# Changing a nanobody against the toxin RelE

The target is the addiction module toxin RelE from Moraxella.

Target sequence: MTFIETSIFTKAIKELFDDDEYRKIQNELLNDPQKGDLIQGTGGLRKIRFGRNSGKSSGVRILYYYTDEFGRIYLFAVYPKSVKDNITNAEKAVFKTLITILKQELKNG

Starting nanobody, numbered sequentially along the chain: QLQLVESGGGLVQAGGSMRLSCAASRNILLYDMGWHRQAPGKQRELVAKIGILGAYYADSVKGRFTISRDNTKNTVYLQMNSLKVEDTAVYYCAAEDIFRGDVYWGQGTQVTVSS

Predicted complex (target, then binder):
């Protein structure tokens, strides 16, 4: 199983979590990659919530795509709920196109 | 190699409008696409960018400029309205690979706003 991060994800995750906290997030995703809610109209984008420290009042969201066939988890974005609650319909369409491209590149080599 | 070709620049009167285009040789959704500008004797500055989660604008152009994309043509646009003399610069298209972070630049197109 391989994690593939966007550059935006890499920067944001370091600002939101220390290494030990991020390792726990990675382990949860490895144990249950389908835990996040599927977002309709995206071709497989998932949103999952994680708490910060011991509190749940200021949770973060991770947008990711999991493919069992190729053993990969693409980590697109991480952000607090206060920054963004839901992705827009326009954003869903962009994710659908992007995920379609990623699926095609994986199948074609 | 990603290739970027800007077009649409030229001379325009203050208060006018102009649209820049940037054609990319690869699928633009794999990149955070943007426009930067550089006036003579000044540092290059970000004007606008568009990625998977939306668009960002410099304060100096907010409300006047709009970045957009046409994914079927692999082209990004900068619509520039209410142009001011201080918008005079060479405008560069830029693409930042969303996974690797590599940045690719076009050769630039001159925009000159006359009073």
């Amino acid at each position: 199983m391989t994690f593939i991060e966007t550059s935006i994800f890499t920067k944001a995750i370091k600002e939101l979590f220390d290494d030990d906290e991020y390792r726990k997030i990675q382990n949860e995703l490895l144990n249950d990659p389908q835990k996040g809610d599927l977002i309709q109209g995206t071709g497989g984008l998932r949103k999952i919530r994680f708490g910060r420290n011991s509190g749940k009042s200021s949770g973060v969201r991770i947008l990711y795509y999991y493919t069992d066939e190729f053993g990969r988890i693409y980590l697109f974005a991480v952000y607090p709920k206060s920054v963004k609650d839901n992705i827009t319909n326009a954003e869903k369409a962009v994710f659908k196109t992007l995920i379609t491209i990623l699926k095609q590149e994986l199948k074609n080599g | 190699q990603l290739q970027l070709v800007e077009s649409g620049g030229g001379l325009v009167q203050a208060g006018g409008s102009m649209r820049l285009s940037c054609a990319a040789s690869r699928n633009i959704l794999l990149y955070d696409m943007g426009w930067h500008r550089q006036a003579p004797g000044k540092q290059r500055e970000l004007v606008a960018k568009i990625g998977i989660l939306g668009a960002y604008y410099a304060d100096s152009v907010k409300g006047r400029f709009t970045i957009s994309r046409d994914n079927t043509k692999n082209t990004v646009y900068l619509q520039m309205n209410s142009l001011k003399v201080e918008d005079t610069a060479v405008y560069y298209c830029a693409a930042e690979d969303i996974f690797r972070g590599d940045v690719y630049w076009g050769q630039g197109t001159q925009v000159t706003v006359s009073s």

Nothing here is measured; every structure and outcome is a computed prediction.

## 1. I98Q

Problem: The starting nanobody is our first reference, the design to beat. Its Ile98, in CDR3, touches target Thr6 and Leu98 and shares a backbone hydrogen bond with Ser7. Is I98Q predicted to be affinity-enhancing, affinity-reducing or affinity-neutral?

Solution: Affinity-reducing, as modelled. Gln98 keeps only the Thr6 contact. A polar amide probably suits the greasy surface of Leu98 poorly.

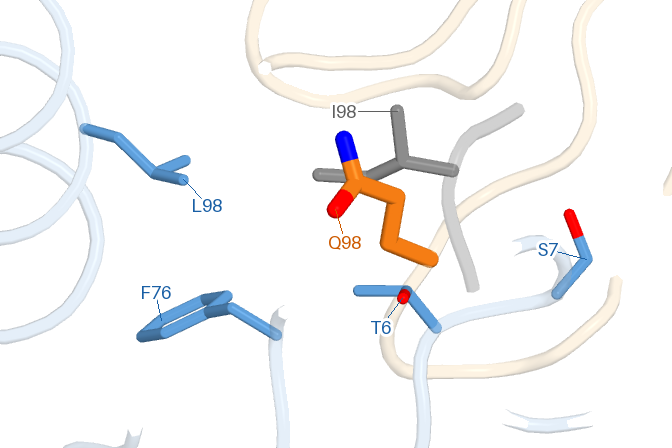
I98Q beside target Thr6, Ser7 and Leu98, with the old side chain gray, the new one orange and target residues blue. In every panel, a dashed line is a polar contact in that particular model; the description keeps to bonds found in a majority of the models.

## 2. I52D/L53N

Problem: In CDR2, Ile52 rests against target Val94, Phe95 and Leu98, while Leu53 touches Phe95. Up, down or flat: where does I52D/L53N send predicted binding?

Solution: Far down. No reliable pose emerges. Polar side chains likely mismatch this hydrophobic helix face, though neither change can be blamed alone.

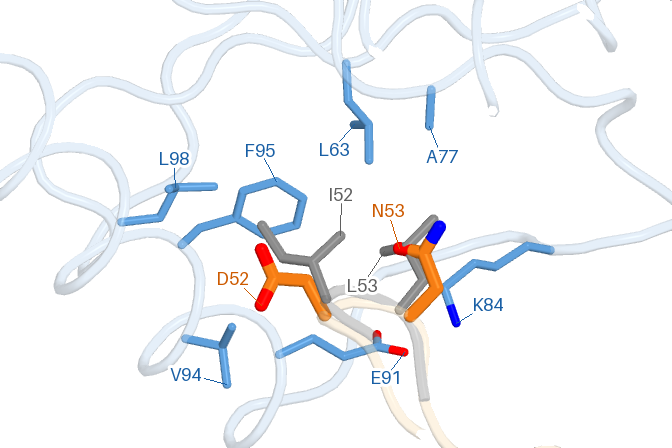
I52D/L53N laid onto the reference pose, near target Val94, Phe95 and Leu98.

## 3. I52F/G54K

Problem: Binder Ile52 covers that same helix patch, and nearby Gly54 has no stable contact. Is I52F/G54K neutral for predicted binding?

Solution: No, it's detrimental. Phe52 keeps target Phe95 and Leu98 and reaches Thr6 and Phe76, but loses Val94. Lys54 finds no steady partner. The rigid ring may fit awkwardly, or replacing a flexible glycine may strain the loop.

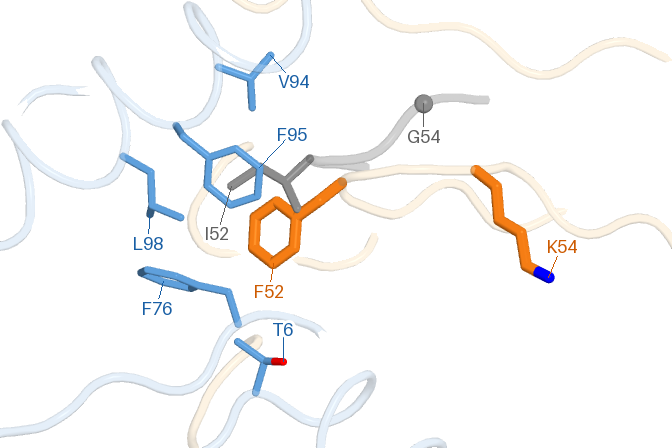
I52F/G54K with target Thr6, Phe76, Val94, Phe95 and Leu98.

## 4. N27D

Problem: Asn27, in CDR1, touches target Ile101. Is N27D harmful or helpful to the modelled complex?

Solution: Neither; it's roughly neutral, so the reference stays. Asp27 lets go of Ile101, while binder Arg100 gains a salt bridge to target Glu105. The two effects may cancel, or both may be small.

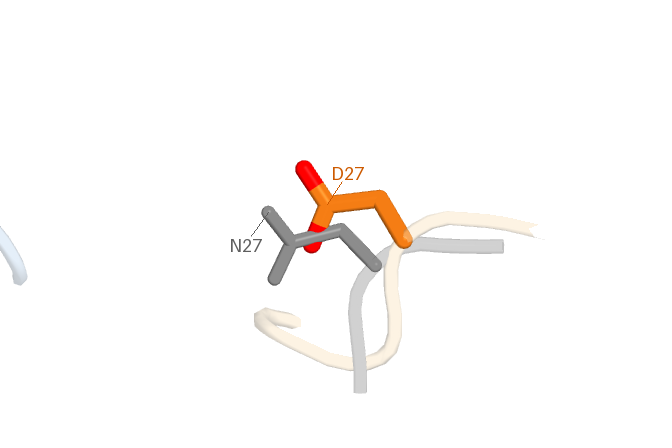
N27D with the old binder laid onto the new pose and no target residue close enough to draw.

## 5. L30Y

Problem: Leu30, also in CDR1, leans on target Ile101. Is predicted binding gained or reduced with L30Y?

Solution: Neither; it's about unchanged. Tyr30 touches the same residue, so the larger ring seems to add little.

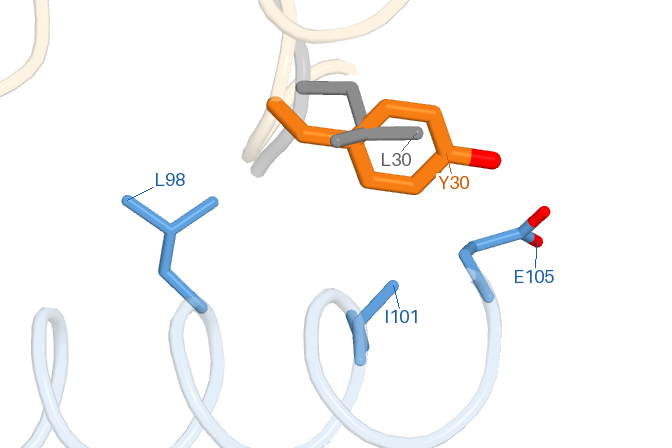
L30Y beside target Leu98, Ile101 and Glu105.

## 6. L29Y/I98P

Problem: Leu29 in CDR1 meets target Val94 and Thr97, and binder Ile98 engages Thr6, Ser7 and Leu98. Would you expect L29Y/I98P to enhance affinity, reduce it or leave it alone?

Solution: Predicted affinity is sharply reduced, and the binder cannot be placed with confidence. Proline restricts the backbone and lacks an amide hydrogen, which could disrupt pairing with Ser7. Tyrosine might also crowd the helix.

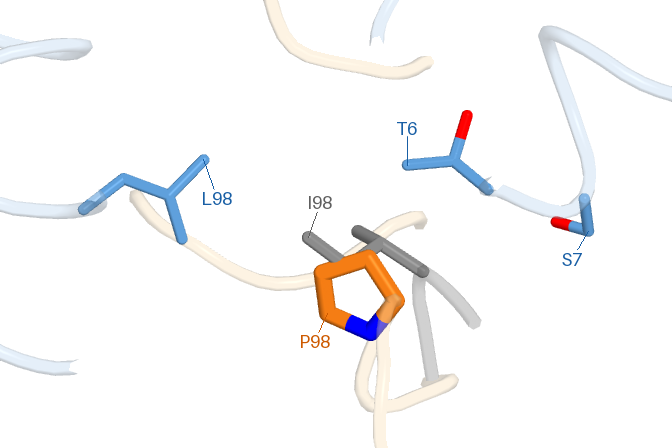
The I98P change near target Thr6, Ser7 and Leu98.

## 7. G54L

Problem: Binder Gly54 makes no lasting contact. Does G54L move predicted binding up or down, or leave it flat?

Solution: Flat. Leu54 reaches Tyr79 on a target strand, but that contact apparently offers too little to improve on the reference.

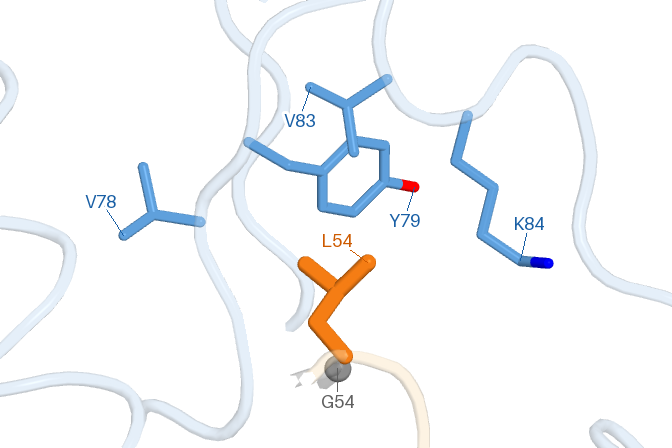
G54L near target Val78 and Tyr79, with the old binder laid onto the new pose.

## 8. L53D

Problem: Binder Leu53 sits against target Phe95. Is L53D neutral as far as predicted binding goes?

Solution: No, it's detrimental. Asp53 leaves Phe95 and touches target Ile8. A short, charged side chain is probably a poor substitute for leucine beside an aromatic ring.

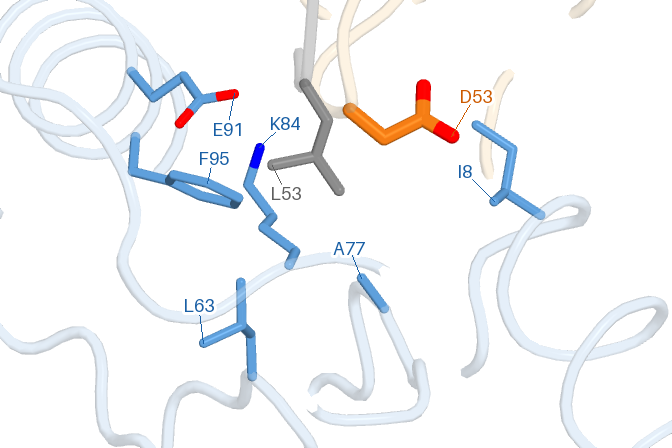
L53D with target Ile8, Glu91 and Phe95.

## 9. I98M

Problem: Binder Ile98 contacts target Thr6 and Leu98 and bonds to the Ser7 backbone. Is I98M harmful or helpful to the predicted complex?

Solution: Neither; roughly neutral. Like glutamine, Met98 keeps only Thr6, but this time binder Leu29 picks up target Leu98. That compensation, or methionine's greasier character, may explain why it is tolerated. The start remains the reference.

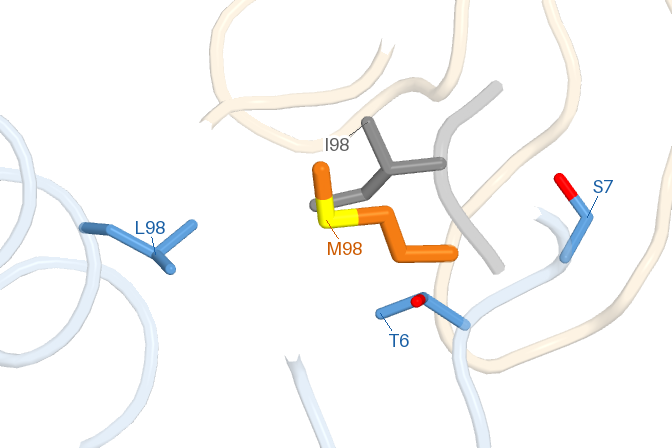
I98M beside target Thr6, Ser7 and Leu98.

## 10. L30R/Y56D

Problem: Binder Leu30 touches target Ile101, while Tyr56 in CDR2 has no regular partner. Is predicted binding gained or reduced with L30R/Y56D?

Solution: Gained, and this design becomes the reference. Arg30 forms a salt bridge with target Glu105, and Asp56 forms one with Lys11, despite lying near the like-charged Glu15. Binder Arg100 also pairs with Glu105, and Ile98 reaches target Phe76. Complementary charges likely help, though we cannot divide the credit between the changes.

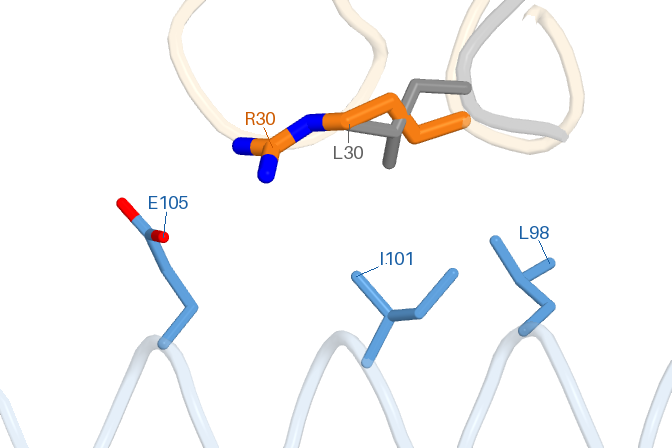
The L30R change beside target Leu98, Ile101 and Glu105.

## 11. L29I

Problem: In this reference, binder Leu29 touches only target Thr97. How would you categorise the prediction for L29I: affinity-enhancing, affinity-reducing or affinity-neutral?

Solution: Affinity-enhancing in the model, so it is carried forward. Ile29 spans target Val94, Thr97 and Leu98. Binder Arg30 also adds target Ile101, and Leu53 adds Lys84. Branching closer to the backbone seems to seat this side chain better on the helix.

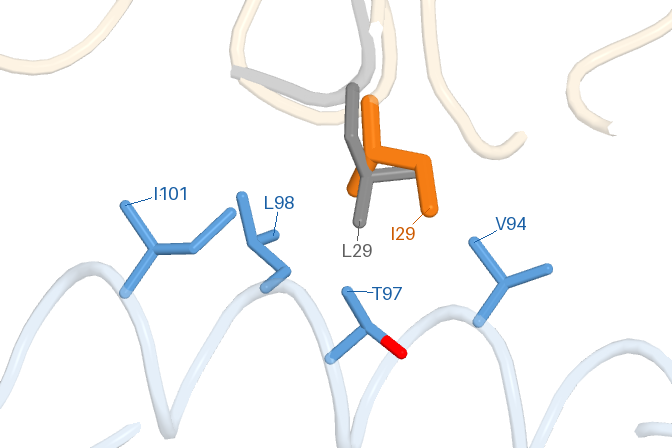
L29I with target Val94, Thr97, Leu98 and Ile101.

## 12. G54I

Problem: Binder Gly54 now grazes target Ile8. Up, down or flat: how does G54I affect predicted binding?

Solution: Flat, so glycine stays. Binder Ile54 and Asp32 both settle against Ile8, but Asp32 loses its hydrogen bond to target Ser7, and Leu53 leaves target Ala77. The gains and losses plausibly balance.

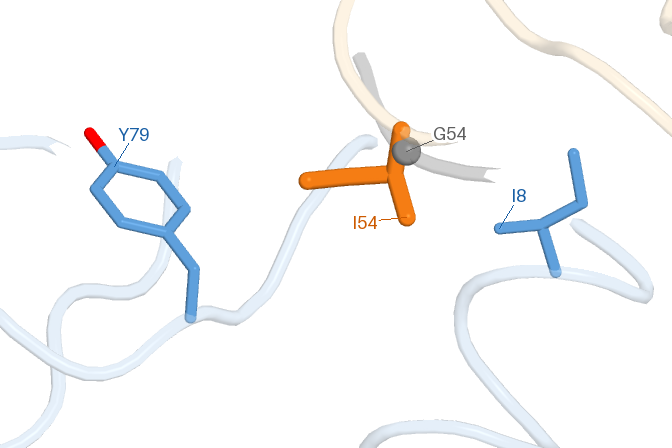
G54I near target Ile8 and Tyr79.

## 13. I52R

Problem: Binder Ile52 still covers target Val94, Phe95 and Leu98. Is I52R a neutral change for predicted binding?

Solution: No, it's beneficial, and it joins the reference. Arg52 keeps all three contacts, presumably through the hydrocarbon stretch of its long side chain. No new salt bridge appears and binder Asp32 loses its hydrogen bond to target Ser7, so the contacts do not explain the gain.

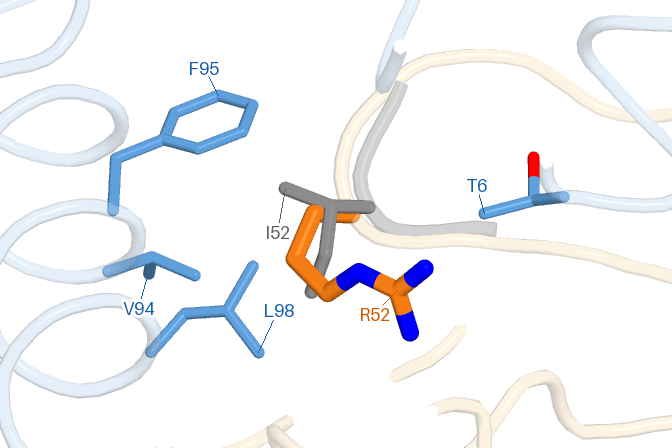
I52R with target Thr6, Val94, Phe95 and Leu98.

## 14. F99S

Problem: Phe99, in CDR3, lies among target Tyr74, Leu98, Ile101 and Leu102. Is F99S harmful or helpful to the modelled complex?

Solution: Very harmful. Ser99 only brushes target Ile4, and binder Arg30 loses its packing against Ile101 and Glu105, although the Asp32 bond to target Ser7 returns. Small, polar serine probably leaves a hydrophobic pocket unfilled.

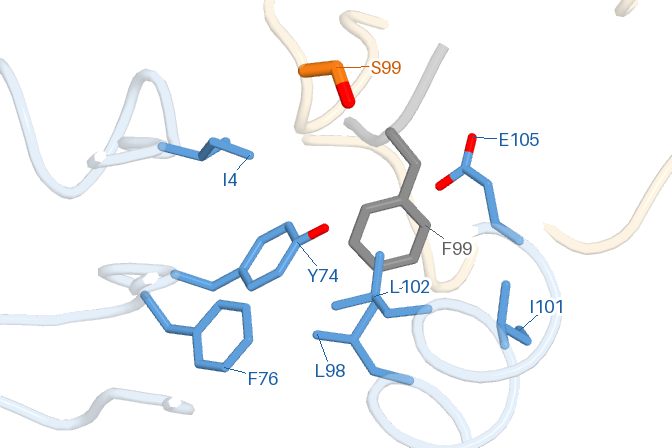
F99S among target Ile4, Tyr74, Leu98, Ile101 and Leu102.

## 15. L53E

Problem: Binder Leu53 now contacts target Ala77, Lys84, Glu91 and Phe95. Is predicted binding gained or reduced with L53E?

Solution: Greatly reduced. The pose shifts, leaving Glu53 against target Ile8. A few contacts form elsewhere, but binder Lys49 loses target Ser7 and Ile8, and Arg30 loses Ile101. As with aspartate, an acid seems unwelcome on this partly hydrophobic surface, where Glu91 may also repel it.

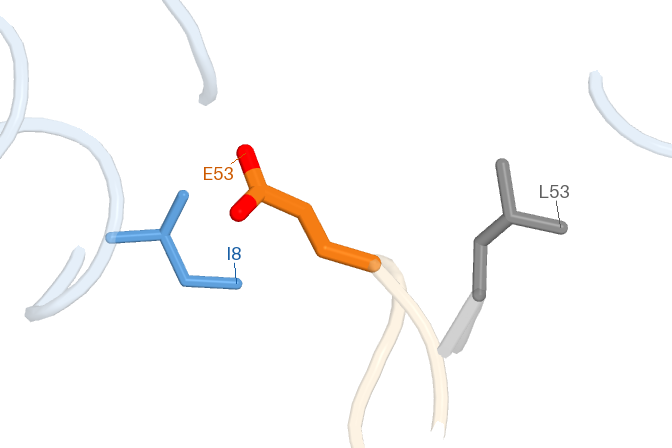
L53E near target Ile8, with the old binder laid onto the new pose.

## 16. G54M

Problem: Binder Gly54 makes only glancing contact with target Ile8. Is G54M predicted to be affinity-enhancing, affinity-reducing or affinity-neutral?

Solution: Affinity-enhancing, as computed, and it is kept. Met54 lies against target Tyr79, while binder Leu53 trades target Ala77 and Phe95 for Ile87. Leucine at 54 also reaches Tyr79 without a benefit, so methionine's flexible, unbranched chain may fit better. However, those two designs build on different references.

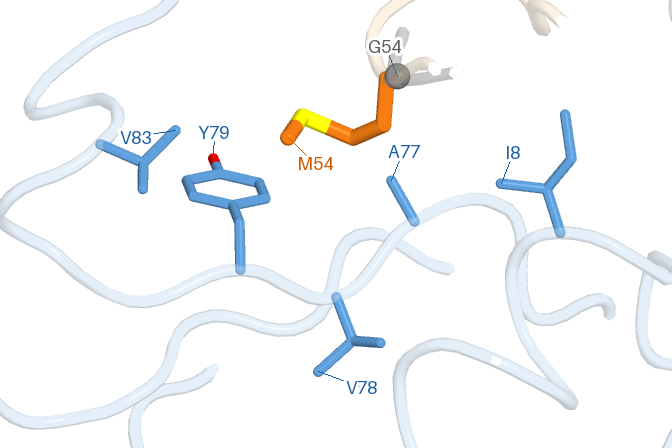
G54M near target Ile8, Ala77 and Tyr79.

## What RelE wants from a binder

The best design carries L29I/L30R/I52R/G54M/Y56D and is predicted to bind far better than the start.

Final sequence: QLQLVESGGGLVQAGGSMRLSCAASRNIIRYDMGWHRQAPGKQRELVAKIGRLMADYADSVKGRFTISRDNTKNTVYLQMNSLKVEDTAVYYCAAEDIFRGDVYWGQGTQVTVSS

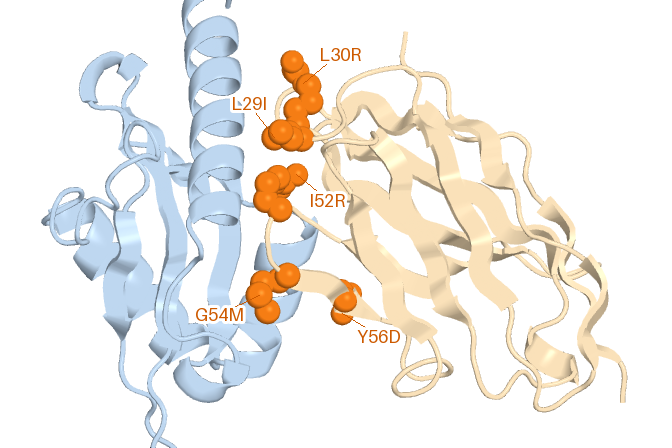
The final complex, with the target pale blue, the binder pale orange and side chains that differ from the start as orange spheres.

The predictions favor hydrophobic cover for the target helix from Val94 to Leu102 and its neighboring strands. On the binder, that means isoleucine at 29, a nonpolar residue at 98 and the aromatic ring of Phe99. At 52, arginine covers the same patch as isoleucine and fares better. Leu53 and Met54 extend the packing toward target Tyr79.

Around this core, the models favor matched charges: binder Arg30 facing target Glu105 and Asp56 facing Lys11, tested only together. Binder Arg100 adds a salt bridge to Glu105, while Lys49 and Glu96 hydrogen-bond to target Ser7.

They argue against acids at binder position 53, serine at 99 and glutamine at 98, and against the pairs I52D/L53N, I52F/G54K and L29Y/I98P. Extra bulk alone, as with tyrosine at 30 or leucine or isoleucine at 54, brings no clear predicted gain.